The target is a DUF6894 domain-containing protein from Brevundimonas: MPRFFFDISSDRAIRDDEGEDLADTETARDVAIRIAAELLPVHTRQLAQTGRVAIIVRDENGEIIHELECRLTTRSPGAGRH

The starting antibody Fv, numbered sequentially along each chain: VH: QVQLQESGPGLVKPSETLSLTCTVSGFSVSSSSWHWVRQAPGKGLEWLGVILSSGTTVYNTPFTSRLTISVDTSKNQFSLKLSSVTAADTAVYYCARLRLFHLIHWGQGTLVTVSS VL: EIVLTQSPDFQSVTPKEKVTITCRASQSVDIMLHWYQQKPDQSPKLLIKHAATRASGIPSRFSGSGSGTDFTLTINSLEAEDAATYYCQQVENNIVTFGQGTKLEIK

Co-folded model of the target and the binder:
Amino acid sequence: MPRFFFDISSDRAIRDDEGEDLADTETARDVAIRIAAELLPVHTRQLAQTGRVAIIVRDENGEIIHELECRLTTRSPGAGRH
Amino acid sequence: QVQLQESGPGLVKPSETLSLTCTVSGFSVSSSSWHWVRQAPGKGLEWLGVILSSGTTVYNTPFTSRLTISVDTSKNQFSLKLSSVTAADTAVYYCARLRLFHLIHWGQGTLVTVSS
Amino acid sequence: EIVLTQSPDFQSVTPKEKVTITCRASQSVDIMLHWYQQKPDQSPKLLIKHAATRASGIPSRFSGSGSGTDFTLTINSLEAEDAATYYCQQVENNIVTFGQGTKLEIK
Repeated sequence: MPRFFFDISSDRAIRDDEGEDLADTETARDVAIRIAAELLPVHTRQLAQTGRVAIIVRDENGEIIHELECRLTTRSPGAGRH
Repeated sequence: QVQLQESGPGLVKPSETLSLTCTVSGFSVSSSSWHWVRQAPGKGLEWLGVILSSGTTVYNTPFTSRLTISVDTSKNQFSLKLSSVTAADTAVYYCARLRLFHLIHWGQGTLVTVSS
Repeated sequence: EIVLTQSPDFQSVTPKEKVTITCRASQSVDIMLHWYQQKPDQSPKLLIKHAATRASGIPSRFSGSGSGTDFTLTINSLEAEDAATYYCQQVENNIVTFGQGTKLEIK
């Protein structure tokens, strides 16, 4: 099984040195999505103001396979018009 | 279903080497990092060290001179050796697997008593 | 090295009360702070992972909160079976640290 590593990039970087064996890159993307779902409620202010929250999936060679970037965009219909 | 089981002598004499083995079932020992944690009677959890899937070891500072963690892939096991033991090393010893930053699988623990 | 400090060390509690246990990290761990329950003569059992996510099979009376350095485990409406010792844990640079533990006893 290939091995994937899940780094967290938020107000600081947290590197995954252990990794996990997963069937394929699509399974690794699904794991990254689950981690993102846990991070989002905590980082709502950061996302709204200045930042991004990202989960970076690396393979055994250190190559980035996925970068899941979480952004918050809000739109207030009618703001600045009407 | 991943299972971990510690095994080894329950009694070790002072100054000798404590040697434990963790047998891994339902998962390949080469596919994860593997941890040893101990708990002296009435005390808290104390992390001892880890062996990474790469074979690299990291030990808790007080144990760097006495601790060896190794893997036997042919038996799907990993092991702990702690040299020059004293009564202070009397504890329940746990093997554990870390996944996504938390210890998800624990062995049942084995009590090792250091007594003359 | 990141140090985890729990409070209180010990608490005697009445059933059905709300119980709060804290864990403070010496440096930010984001949400990578986890809680374990350990009953006498048993292995630790994962309760809460990633600060606030209940592990499989954990009753909803257990909840976690916090991020960065300050974390809380809450037991809403304590039950007698919740008498145990609770530990927080983090890992960074392959080094695992635990809090010193919080023992809960039932009055």

All structures and binding outcomes here are computed predictions, not measurements.

The first mutant is heavy L52K, replacing a CDR-H2 leucine that has no lasting contact with the target. The predicted consequence for complex formation is a large gain. The lysine only grazes target D17, while heavy F27 picks up target D21. Attraction to this acidic loop is a plausible reason, though so faint a contact hardly explains the size. This becomes the parent.

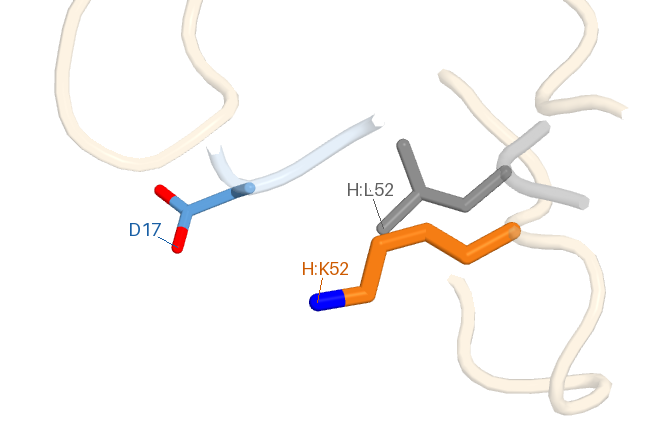
Heavy L52K beside target D17, with the old side chain gray, the new one orange and target residues blue. Here and below, any dashes link polar atoms that lie close in one sampled model; a bond that most other predictions lack is treated as absent in the text.

Light I31V shortens a CDR-L1 isoleucine resting on the target helix at E38, L39 and V42. The predicted outcome is a large loss of affinity. Valine meets target V42 and H43 instead, and neighboring contacts rearrange, so it probably fills the site less well. The parent stays.

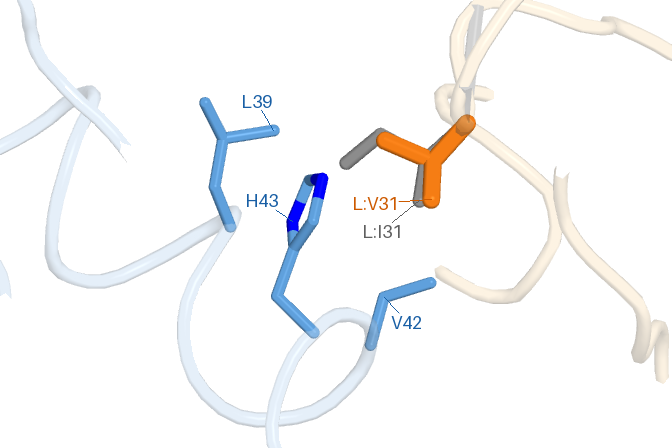
Light I31V with target L39, V42 and H43, the old binder overlaid on the new pose.

Light V29Y enlarges a CDR-L1 residue that just brushes target I14. Modeled binding is greatly diminished. Tyrosine does lie against target R12 and I14, but contacts with target V31 and V42 and a hydrogen bond to E38 disappear. The ring may unsettle the fit elsewhere.

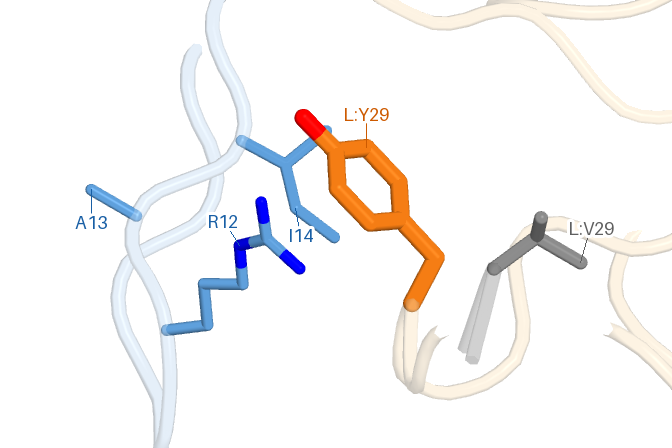
Light V29Y with target R12, A13 and I14.

Light I31R puts a charge where isoleucine meets target E38, L39 and V42. The predicted verdict is strongly unfavorable. No reliable pose emerges, so there are no new contacts to read. Presumably arginine suits this largely hydrophobic spot poorly, despite the nearby glutamate.

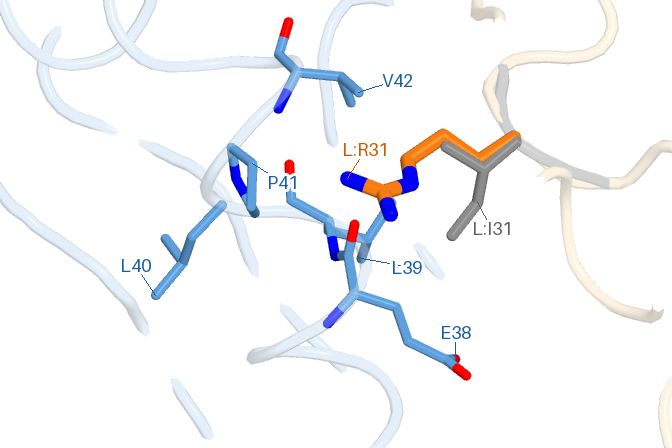
Light I31R overlaid on the parent's pose, with target E38 through V42.

Heavy K52L+R99H replaces both the lysine near target D17 and the CDR-H3 arginine that forms a salt bridge with target E20. The predicted grip is loosened. In a different pose, heavy L52 skims target V42, while heavy H99 touches target E18 and hydrogen-bonds to the G19 backbone. Removing positive charge likely hurts, but the two effects cannot be separated here.

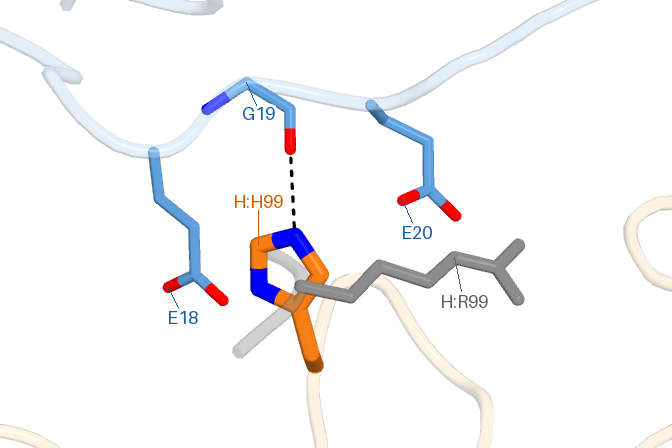
Heavy R99H with target E18, G19 and E20.

Heavy L100F+light N94R alters both CDR3 loops, where the leucine contacts target F6, E20 and V31 and the asparagine contacts target D17. This mutant is predicted to fall far below the parent. Both new residues keep the same partners, so the contacts do not explain the drop.

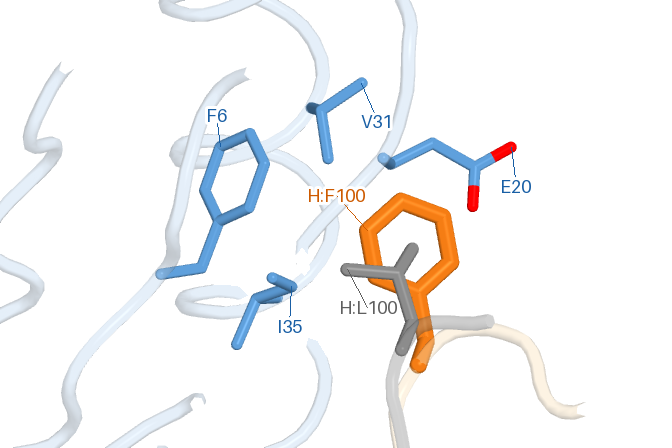
Heavy L100F with target F6, E20, V31 and I35.

Light S28Y replaces a CDR-L1 serine that makes a backbone hydrogen bond with target R12. It makes essentially no difference to predicted complex formation. Tyrosine hydrogen-bonds to target S10 and leans on R12 and I14, but the salt bridge from light E92 to target R12 is among the contacts lost. The trades seem to cancel, and the parent stays.

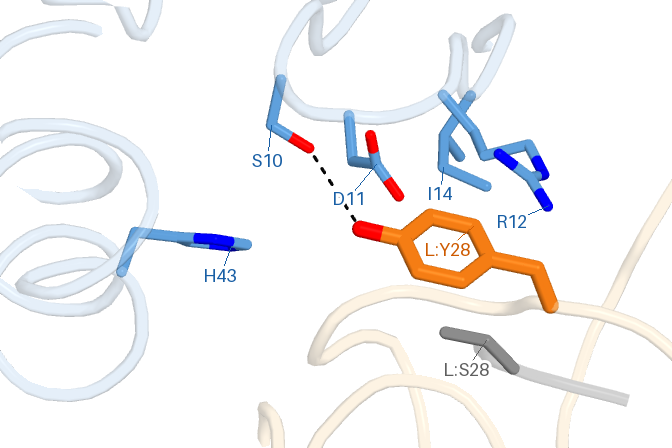
Light S28Y with target S10, D11, R12, I14 and H43.

Heavy S31T adds a methyl group to a CDR-H1 serine hydrogen-bonded to target R3 and D21. Predicted affinity is about unchanged. Threonine keeps both bonds, and its methyl apparently adds nothing, so serine remains.

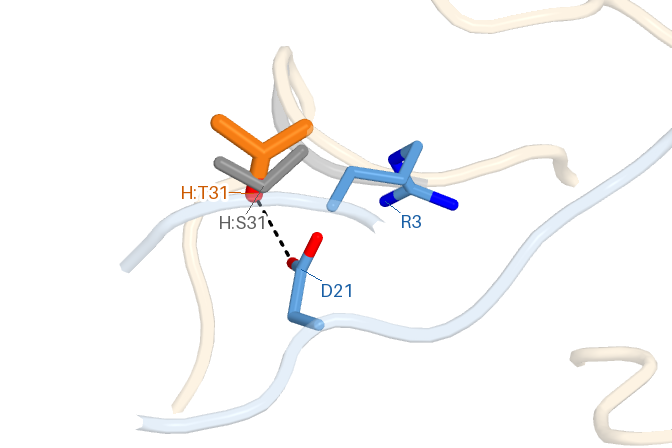
Heavy S31T with target R3 and D21.

Light V91K replaces a CDR-L3 valine with no persistent target contact. Modeled binding is enhanced. Lysine forms salt bridges with target D17 and E18, and heavy K52 now hydrogen-bonds to the target D17 backbone. An idle position seems to have become a good charge match for the acidic loop. The new parent is heavy L52K+light V91K.

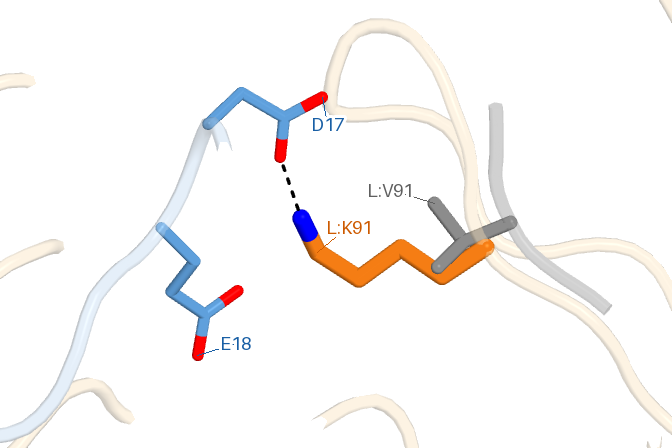
Light V91K with target D17 and E18.

Heavy L100F now comes alone, at the leucine touching target F6, E20 and V31. The computed verdict is unfavorable. Phenylalanine keeps those partners, and only the contact of light S67 with target V42 is lost. The ring may be too bulky or rigid, though the contacts say little.

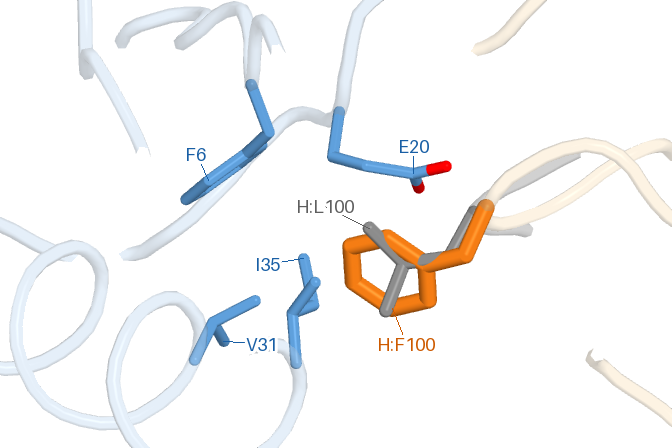
Heavy L100F among target F6, E20, V31 and I35.

Light I31F brings a ring to the isoleucine site on target E38, L39 and V42. The modeled grip weakens. Phenylalanine reaches target I8, L39 and H43, giving up E38 and V42. Taken with valine and arginine, this suggests that shape matters here as well as hydrophobicity.

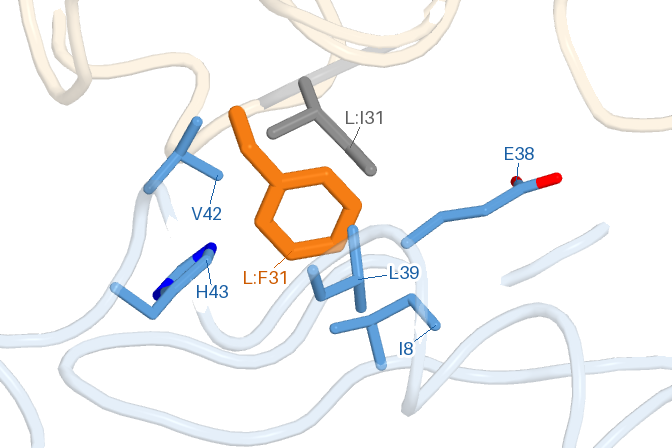
Light I31F with target I8, E38, L39, V42 and H43.

Light H50Y replaces a CDR-L2 histidine that touches and hydrogen-bonds to target E38. The binder is predicted to roughly match the parent. The pose shifts, setting tyrosine against target I8 and L39 with a backbone hydrogen bond to H43. Lost heavy chain hydrogen bonds may offset the new packing, and the replacement is not kept.

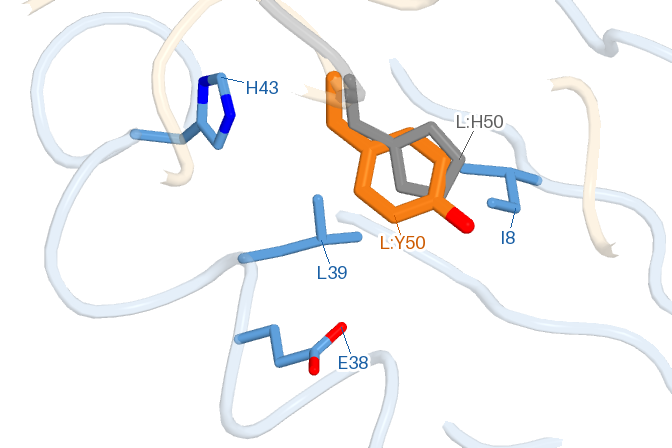
Light H50Y with target I8, E38, L39 and H43, the old binder overlaid on the new pose.

Light I31V returns on the current parent, again trimming the residue on target E38, L39 and V42. The predicted consequence is a large loss. Valine once more sits on target V42 and H43, so light K91 evidently cannot make up for the altered helix packing.

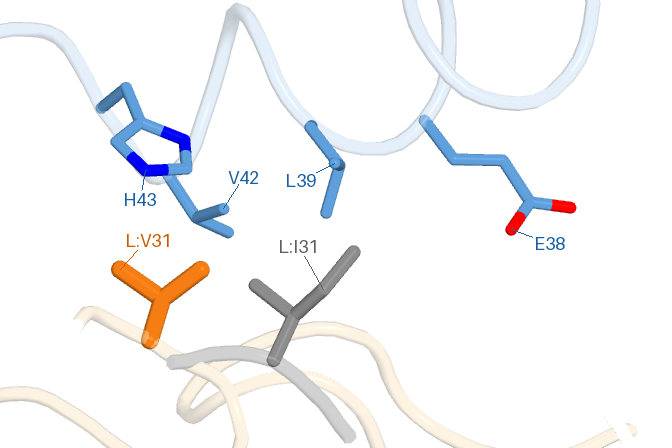
Light I31V with target E38, L39, V42 and H43.

Heavy S54K replaces a CDR-H2 serine that has no regular partner on the target. Expected affinity stays about level. Lysine forms a salt bridge with target E60, perhaps too exposed to water to contribute much. The parent keeps serine.

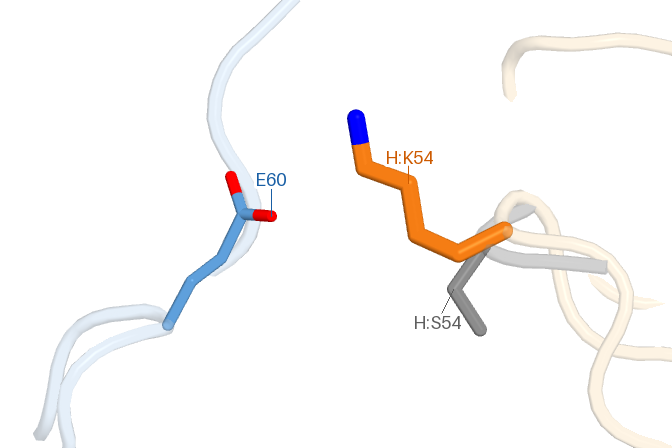
Heavy S54K with target E60.

Light H50Y+T53V replaces CDR-L2 residues that both hydrogen-bond to target E38. Predicted binding improves. In a shifted pose, tyrosine again meets target I8 and L39, and valine settles against target E38 and L39. Since H50Y alone is neutral on this parent, T53V makes the difference alongside it, probably because a nonpolar side chain suits the shifted fit. T53V by itself is untested. Both replacements join the parent.

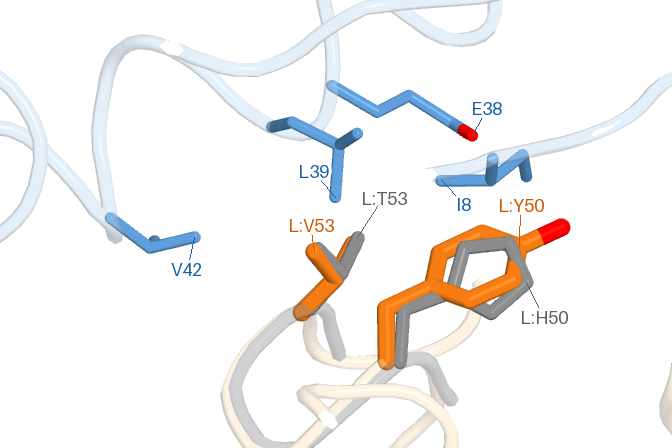
Light H50Y+T53V with target I8, E38, L39 and V42, the old binder overlaid on the new pose.

Light K91R changes the lysine paired with target D17 and E18. The predicted verdict is unfavorable. Arginine retains those salt bridges, while light D30 loses a hydrogen bond to the target R12 backbone. Its larger head group may fit less well, but the local contacts do not show why.

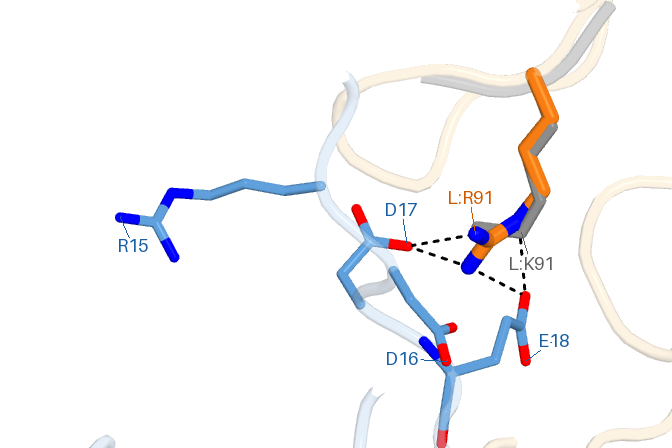
Light K91R with target R15, D16, D17 and E18.

Heavy K52L removes the lysine hydrogen-bonded to the target D17 backbone. The predicted grip is much looser. Leucine finds no stable partner, the pose shifts, and heavy S33 and F101 lose contacts too. This supports the idea that lysine helps position the antibody on the acidic loop.

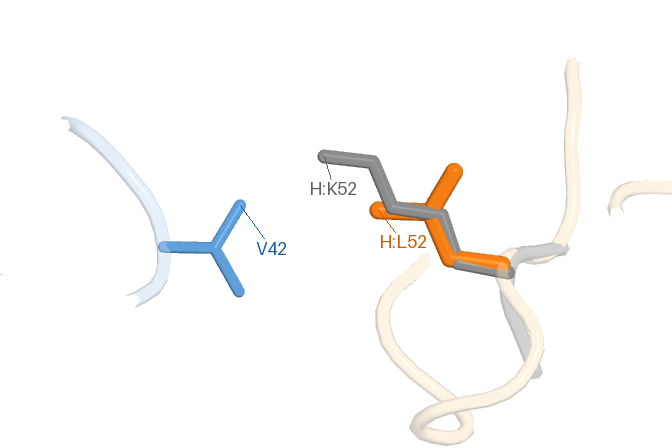
Heavy K52L with target V42, the old binder overlaid on the new pose.

The best design overall, predicted to bind far better than the start, carries heavy L52K and light H50Y+T53V+V91K: VH: QVQLQESGPGLVKPSETLSLTCTVSGFSVSSSSWHWVRQAPGKGLEWLGVIKSSGTTVYNTPFTSRLTISVDTSKNQFSLKLSSVTAADTAVYYCARLRLFHLIHWGQGTLVTVSS VL: EIVLTQSPDFQSVTPKEKVTITCRASQSVDIMLHWYQQKPDQSPKLLIKYAAVRASGIPSRFSGSGSGTDFTLTINSLEAEDAATYYCQQKENNIVTFGQGTKLEIK

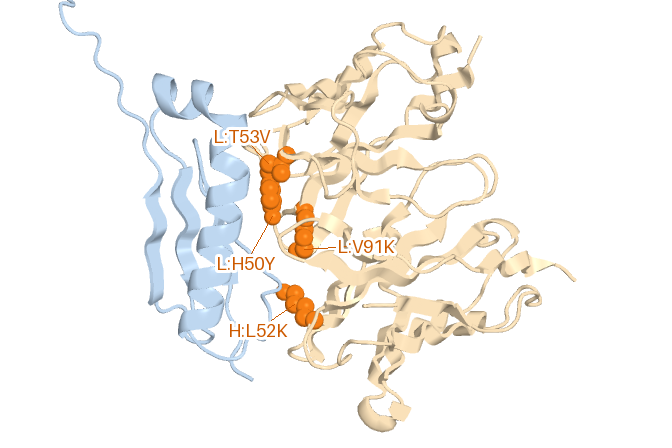
The final complex, with the target pale blue, the binder pale orange and the replaced side chains as orange spheres.

Against this target, the predictions favor positive charge facing its acidic loop: lysines at heavy 52 and light 91 for target D17 and E18, with heavy R99 retained opposite target E20. They also favor closely fitted hydrophobic side chains on the target's strand and helix. Heavy L100 and F101 together cover target F6, I8, I14 and I35, while light I31 and the light Y50 and V53 pair gather around target L39.

They disfavor leucine at heavy 52, arginine at light 91, added rings at heavy 100 or light 29, and valine, phenylalanine or arginine at light 31. A new contact alone, as at heavy 54 or light 28, need not improve predicted binding, so judge each replacement by what happens across the whole interface.